# Mutating a nanobody against 7,8-dihydroneopterin aldolase

On 7,8-dihydroneopterin aldolase from Hyphomicrobiales, this nanobody covers a surface made of strands, the loops beside them and part of a helix. One of those loops carries a pair of aspartates. All structures and binding outcomes here come from computation, not measurement.

Target sequence: MIVTRRTIVVRNLEISLSIGIHPHEKAAPQRFLVSVELELDTGPAGASDSIRSTVDYDAICDFIRGLQNEPHIQLQETVAQRVLEFVLSIPGVAAATVETRKPDVFDDCEYVGVTITALKS

Starting nanobody: QVQLQESGGGLVQPGGSLRLSCAASGFAFSKYDMRWYRQAPGEEREFVAFILSRSGGTNYADSVKGRFTISRDNGKNTLYLQMNSLKPEDTAVYFCVAVLKGNRLSWGQGTQVTVSS

The predicted pose of the binder on its target:
Amino acid sequence: MIVTRRTIVVRNLEISLSIGIHPHEKAAPQRFLVSVELELDTGPAGASDSIRSTVDYDAICDFIRGLQNEPHIQLQETVAQRVLEFVLSIPGVAAATVETRKPDVFDDCEYVGVTITALKS
Amino acid sequence: QVQLQESGGGLVQPGGSLRLSCAASGFAFSKYDMRWYRQAPGEEREFVAFILSRSGGTNYADSVKGRFTISRDNGKNTLYLQMNSLKPEDTAVYFCVAVLKGNRLSWGQGTQVTVSS
């Protein structure tokens, strides 16, 4: 068996975030969703049952939860960029995609969000 | 109909504590994010605290961070605000608020908190 792709997924981690350009968004935080998909280097994850052979998603979730304590953020792109910078700094990560969602903006829209994909340079 | 009724307000000395309660009815309380707001005399309503329905994640205004704790009991359909180290500037009417889609808010009637020596 030759493994050609390995990904780790955090899907729709929910936080209370101070974000947006509108006055009502600056006045109070809102429900906000962050998803991360990491592409790992093609090393053999099954060669040992060890945390050293994979990426620890607990650290990623803690970073995202920590955004709740940050000063007000204007743009969803800024959140995506910060999360990308963090996850791409982790050894073993080759690429990542971050998706953000504001699910409560419109009654007739499931969410408004951004998706950014980046490679480790 | 969303119905929110606050209680637990009163007069307290500086440095004291109070616990506010908000009884919720007429909706699926456990599915709604909840907030506390307050309004001091002559001031606009201001955000105090936020608790998410799913994760239980919380957020606080800088002026109350470290002193106030928001919590919820979905079994009793009740929202709480524990207020410690109270200051005269915390004097306000405190409102329980349910967060609806589109950032619309449903408000309770309010409970008076007075911090005075």

Residues are numbered sequentially along each chain, not by an antibody scheme. The starting nanobody is the first running best, and each variant is made from, and compared with, the running best of the moment.

## Ser55 to Tyr, Asn59 to Arg, Gly102 to Asp

What happens when Ser55 to Tyr and Asn59 to Arg in CDR2 join Gly102 to Asp in CDR3? The combination is predicted to diminish binding. The original residues hydrogen-bond to target Glu14, Ser16 and Asp104, respectively. The variant cannot be placed reliably on the target, and no single mutation can be blamed.

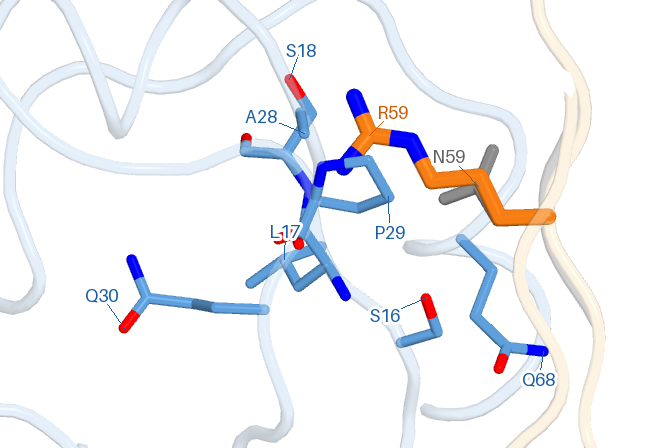
Asn59 to Arg near target Ser16, Pro29 and Gln68, with the old side chain gray, the new one orange and target residues blue. Each close-up shows one of several predicted models, with close polar atoms joined by dashes; the discussion ignores those that don't recur across predictions.

## Ser55 to Ile

What does Ser55 to Ile do alone? It is predicted to diminish binding. Serine bonds through its backbone to target Glu14, while the isoleucine variant has no dependable placement. A branched, nonpolar side chain may fit poorly beside that acidic strand residue.

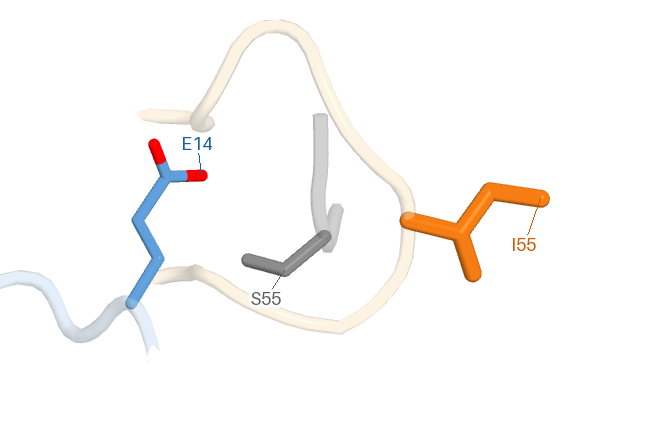
Ser55 to Ile beside target Glu14.

## Gly102 to Pro

How does Gly102 to Pro in CDR3 fare? Predicted to boost binding, it becomes the running best. Glycine's backbone hydrogen bond with target Asp104 gives way to proline packing against that residue. Binder Ser55 gains a hydrogen bond to target Glu14, and binder Lys101 a salt bridge with target Asp107. Proline restricts the backbone, which may steady a useful shape of this particular loop.

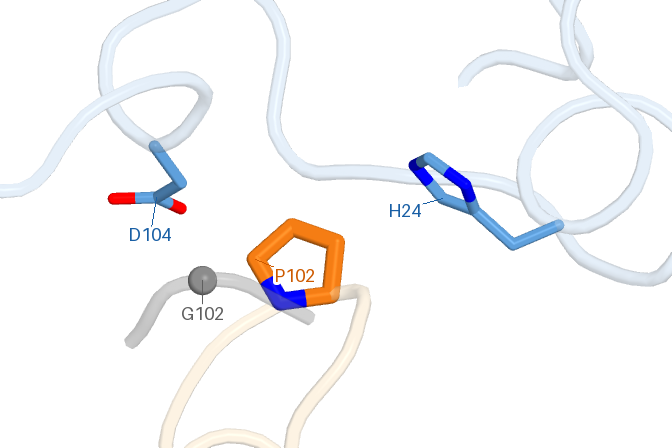
Gly102 to Pro near target His24 and Asp104.

## Arg35 to Lys, Arg54 to Tyr, Asn59 to Glu

What follows from Arg35 to Lys in CDR1, with Arg54 to Tyr and Asn59 to Glu in CDR2? Predicted binding diminishes sharply. In the running best, Arg35 and Asn59 bond to the target backbone at Pro29 and Ser16, and Arg54 forms a salt bridge with target Glu14. The variant's position is uncertain, but shorter reach at 35 or altered charge in CDR2 could contribute.

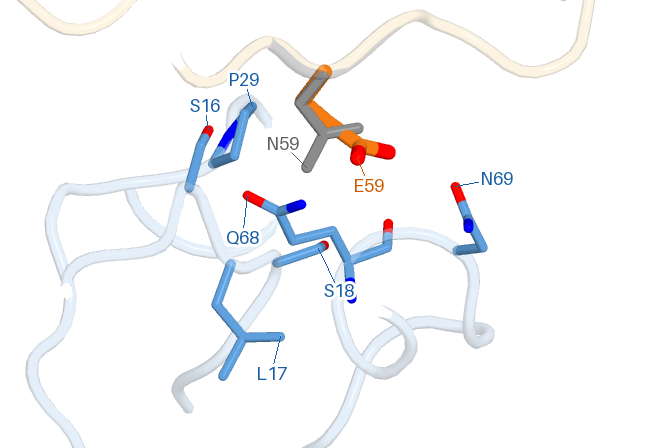
Asn59 to Glu near target Ser16, Pro29 and Gln68.

## Ser55 to Tyr, Asn59 to Phe, Asn103 to Asp

How do Ser55 to Tyr and Asn59 to Phe combine with Asn103 to Asp in CDR3? They are predicted to diminish binding greatly. Ser55 and Asn59 hydrogen-bond to target Glu14 and Ser16, and Asn103 rests against target His24. No trustworthy arrangement emerges after the mutations. The rings may crowd the target's strand, or its acidic loop may repel the aspartate.

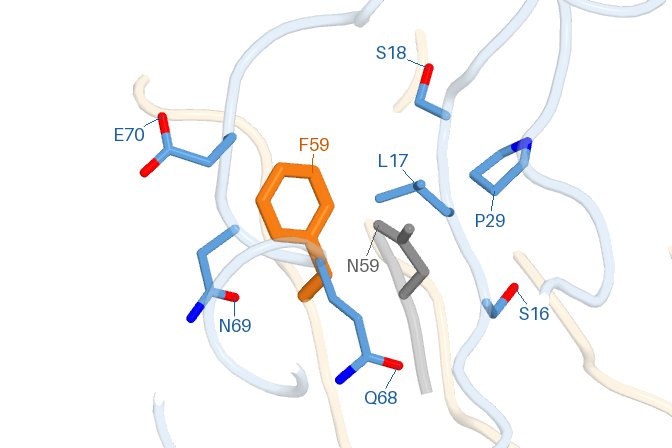
Asn59 to Phe near target Ser16, Pro29 and Asn69.

## Lys101 to Ser

What is the effect of Lys101 to Ser in CDR3? This one mutation is predicted to diminish binding steeply. Lysine pairs with target Asp107, and with serine the nanobody has no clear binding position. Short and uncharged, serine cannot make that salt bridge, suggesting that lysine's reach and charge help anchor CDR3.

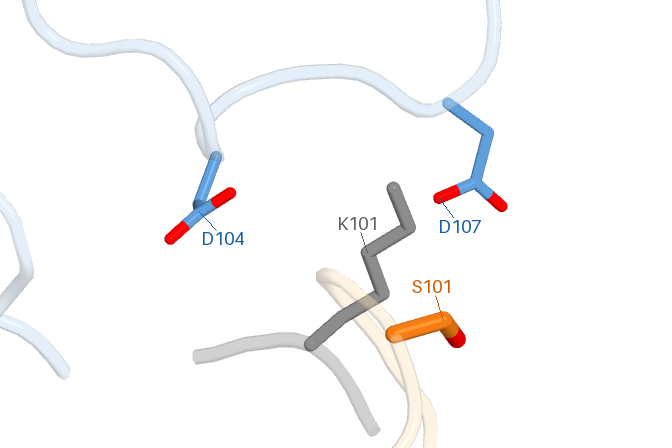
Lys101 to Ser near target Asp104 and Asp107.

## Leu52 to Tyr

What comes of Leu52 to Tyr in CDR2? Binding is predicted to diminish greatly. Leucine nestles among target Glu14, Ile15, Ser16 and Arg31. The variant yields no reliable complex, perhaps because a long, rigid ring cannot fit the space that leucine fills.

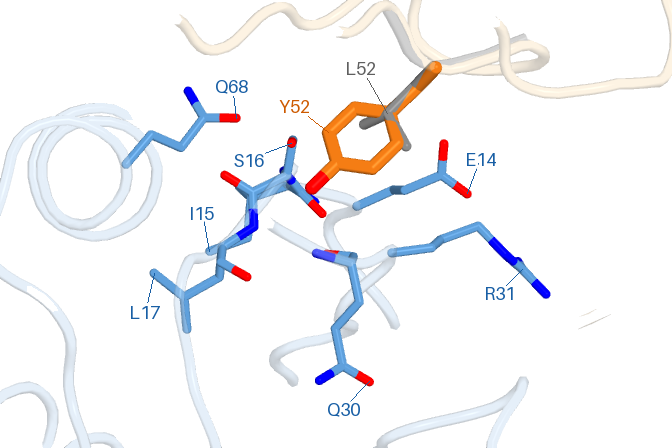
Leu52 to Tyr among target Glu14, Ile15, Ser16 and Arg31.

## Phe50 to His, Leu100 to Tyr, Asn103 to Leu

What if Phe50 to His in CDR2 accompanies Leu100 to Tyr and Asn103 to Leu in CDR3? The set is predicted to boost binding and is carried forward. His50 keeps the phenylalanine's packing against target Pro29 and Gln30, and its polar ring now hydrogen-bonds to target Ser16. Leu103 lies against target His24, as asparagine does, and neither residue at 100 makes lasting contact.

Elsewhere, binder Asn59 gains a bond to the backbone of target Gln68. Target Asp104 gains a salt bridge with binder Lys101 and is no longer close to the like charge of binder Asp33. The histidine's bond is a plausible contributor, but the credit cannot be divided.

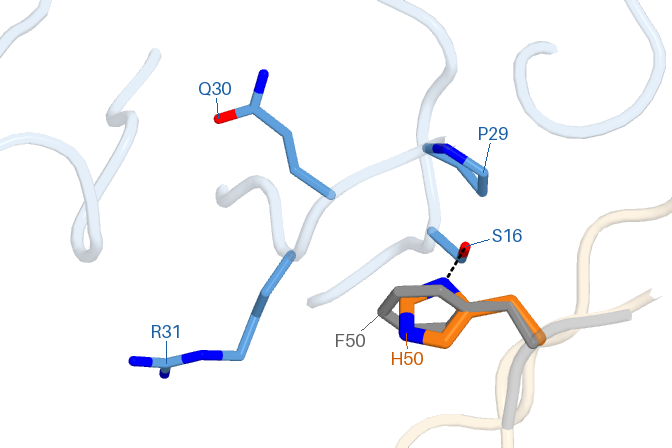
Phe50 to His near target Ser16, Pro29 and Gln30.

## Asp33 to Gln

How does the nanobody respond to Asp33 to Gln in CDR1? A predicted boost in binding makes this the running best. Aspartate, initially salt-bridged to target Arg31, only grazes it by now. Glutamine packs against that arginine and hydrogen-bonds to target Asp104, while binder Arg54 gains a bond to the backbone of target Asn12. The longer, neutral amide probably suits this spot because it can reach the acid and donate a hydrogen bond.

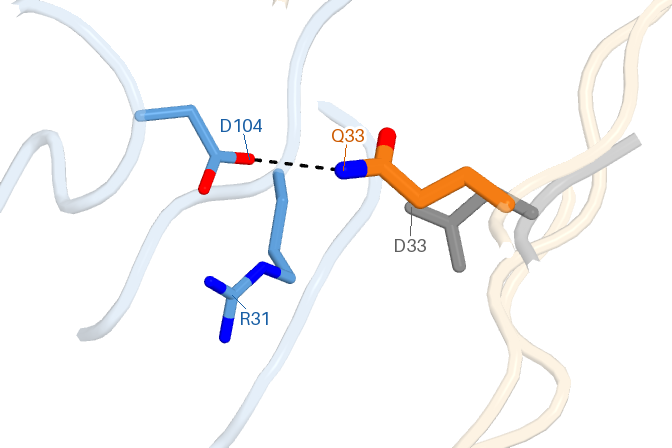
Asp33 to Gln near target Arg31 and Asp104.

## Pro102 to Gly

What does Pro102 to Gly, restoring the starting residue, do here? It is predicted to diminish binding sharply. Proline leans on target Asp104, whereas the glycine variant has no well-defined placement. In this sequence, the loop may depend on proline's stiffness.

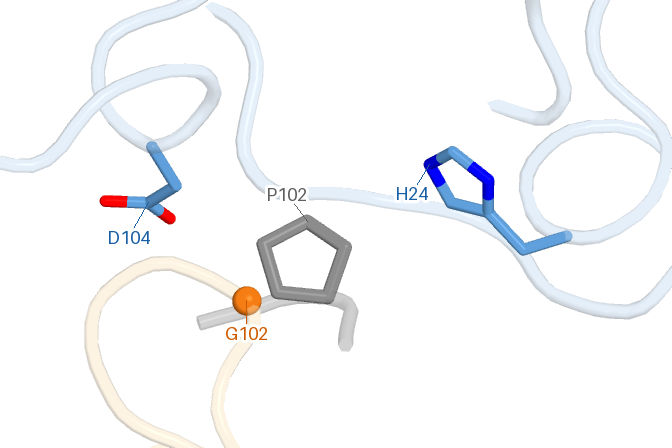
Pro102 to Gly near target His24 and Asp104.

## Ala28 to Thr

What about Ala28 to Thr in the binder's CDR1? Predicted binding is essentially unchanged, and the running best keeps alanine. Neither side chain touches the target consistently, which probably explains the indifference.

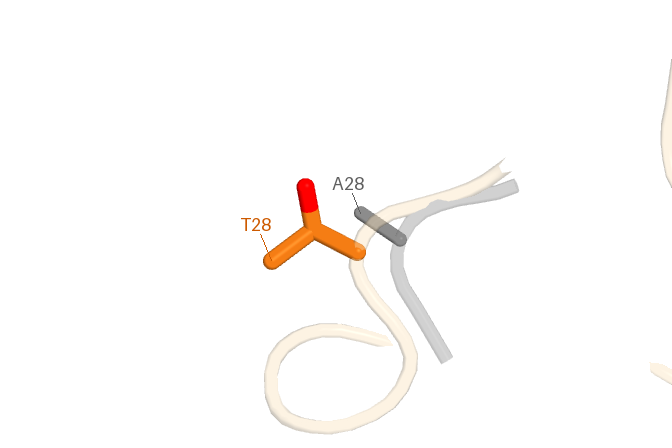
Binder Ala28 to Thr, with no target residue near enough to draw.

## His50 to Phe, Pro102 to Gly, Leu103 to Phe

Where do His50 to Phe, Pro102 to Gly and Leu103 to Phe lead? Together they are predicted to diminish binding greatly. The residues being replaced contact target Ser16, Asp104 and His24, respectively, and the new contacts cannot be assigned. Phenylalanine lacks histidine's hydrogen-bonding nitrogens, though glycine alone already causes a large predicted loss in this background.

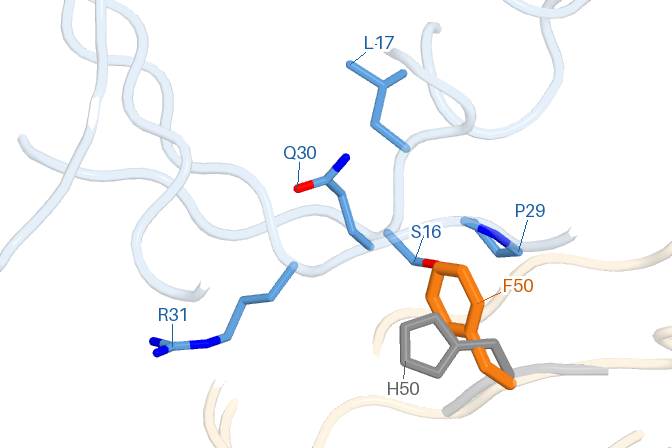
His50 to Phe near target Ser16, Pro29 and Gln30.

## Tyr32 to Lys, Ser53 to Ala, Pro102 to Gly

What results from Tyr32 to Lys in CDR1, Ser53 to Ala in CDR2 and Pro102 to Gly in CDR3? This variant is predicted to boost binding and takes over as the running best. Gly102 trades proline's packing for a backbone-to-backbone hydrogen bond with target Asp104. Binder Lys101 gains a bond to the backbone of target Phe106 and packs against it and Asp107, while binder Arg54 loses its salt bridge with target Glu14.

Since glycine alone diminishes predicted binding, one or both companion mutations must matter. Neither position touches the target steadily before or after, so the contacts do not explain how.

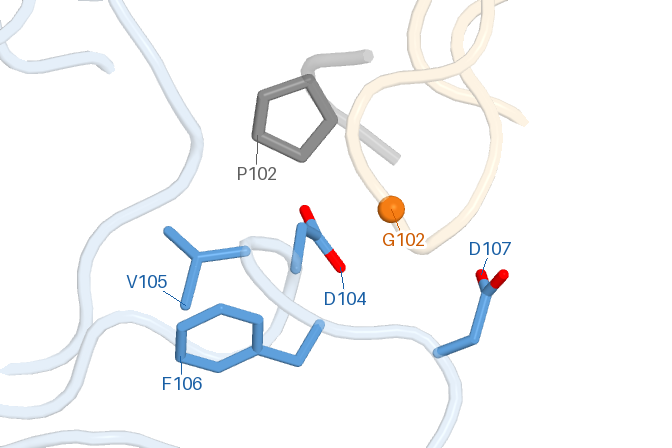
Pro102 to Gly near target Asp104, Val105, Phe106 and Asp107.

## Gln33 to Ser, His50 to Phe, Leu103 to Arg

How do Gln33 to Ser, His50 to Phe and Leu103 to Arg fare together? Predicted binding diminishes steeply. Gln33 and His50 hydrogen-bond to target Asp104 and Ser16, and Leu103 now packs against target Asp104 and Val105. The variant has no credible placement. Serine may be too short, phenylalanine cannot make histidine's bond, and arginine may pack poorly, but these effects are not separated.

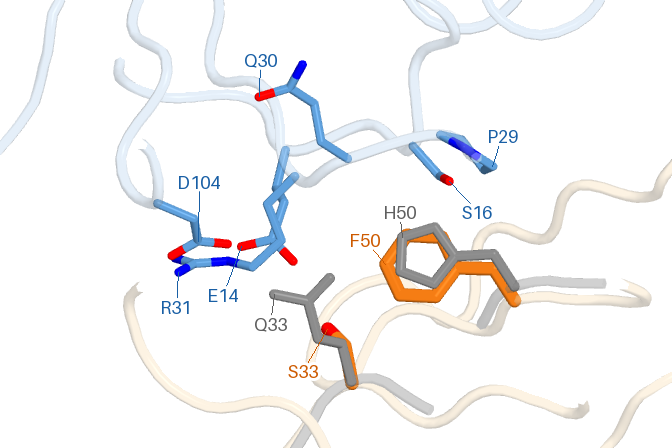
His50 to Phe and Gln33 to Ser near target Ser16, Arg31 and Asp104.

## Leu103 to Val

What does Leu103 to Val do in CDR3? It is predicted to diminish binding greatly. Besides packing on the target's loop, leucine shares a backbone hydrogen bond with target Asp104. With valine, the complex is too uncertain to interpret. Shorter and branched next to the backbone, valine may disturb both the packing and the loop's shape.

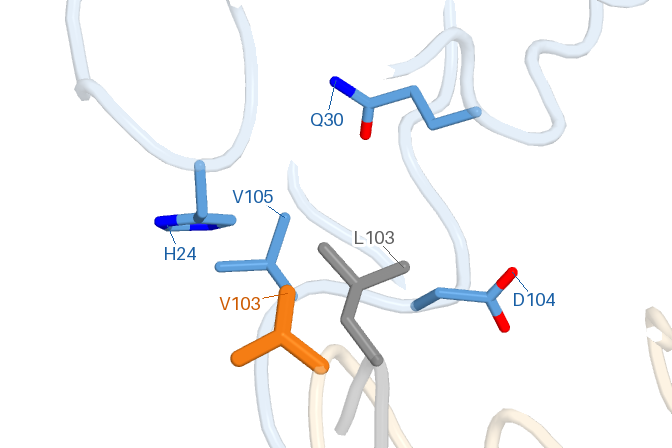
Leu103 to Val near target His24, Asp104 and Val105.

## Gln33 to Asn, His50 to Phe, Leu103 to Met

What happens with Gln33 to Asn, His50 to Phe and Leu103 to Met? Binding is predicted to diminish sharply. Asn33 only brushes target Arg31 and Asp104, losing glutamine's hydrogen bond. Phe50 packs against target Ser16, Pro29 and Gln30 without bonding to the serine. Met103 keeps the backbone bond with target Asp104 but shifts its packing to target Gln30, and binder Lys101 loses its bond to target Phe106. Similar shapes apparently cannot make up for the missing hydrogen bonds, though no mutation is isolated.

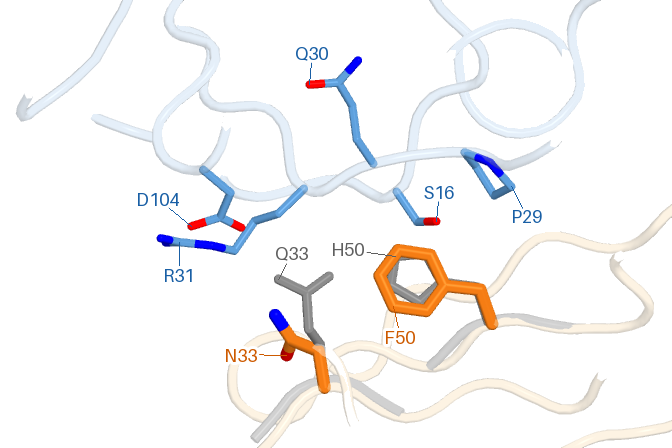
His50 to Phe and Gln33 to Asn near target Ser16, Arg31 and Asp104.

## What this target wants from a binder

The overall best is the variant made by Tyr32 to Lys, Ser53 to Ala and Pro102 to Gly. It inherits Asp33 to Gln, Phe50 to His, Leu100 to Tyr and Asn103 to Leu, and position 102 is back to its starting glycine. Its modelled interface is confident, and it is predicted to bind far better than the start.

Final nanobody: QVQLQESGGGLVQPGGSLRLSCAASGFAFSKKQMRWYRQAPGEEREFVAHILARSGGTNYADSVKGRFTISRDNGKNTLYLQMNSLKPEDTAVYFCVAVYKGLRLSWGQGTQVTVSS

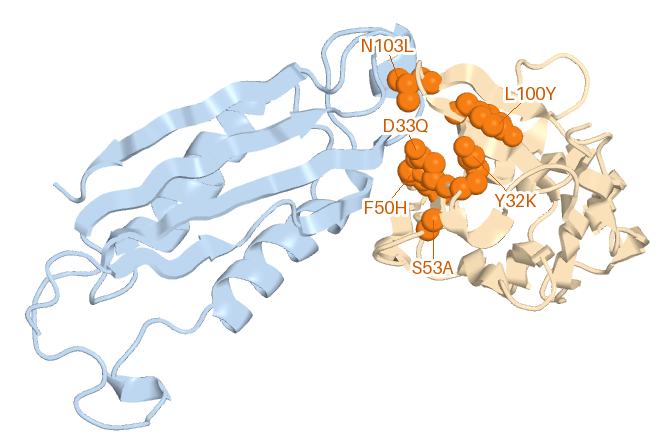
The whole final complex, with the target pale blue, the binder pale orange and side chains that differ from the start as orange spheres.

Against the target's acidic loop, the predictions favor long, positive side chains at binder positions 101 and 104, both contacting target Asp107. They also favor glutamine at 33 to reach target Asp104, and leucine at 103 to pack against the loop. The choice at binder position 102 depends on context: proline is preferred until Lys32 and Ala53 arrive together with glycine.

Along the target's strands and around its Pro29, the favored binder has a hydrogen-bonding histidine at 50, leucine at 52, and small polar residues at 55 and 59, supported by its own Arg35 and framework Phe47.

The predictions argue directly against tyrosine at binder position 52, isoleucine at 55, serine at 101 and valine at 103. They also disfavor shorter side chains at 33, a return to phenylalanine at 50, and bulky or charged residues at 59, though that evidence comes only from combined mutations.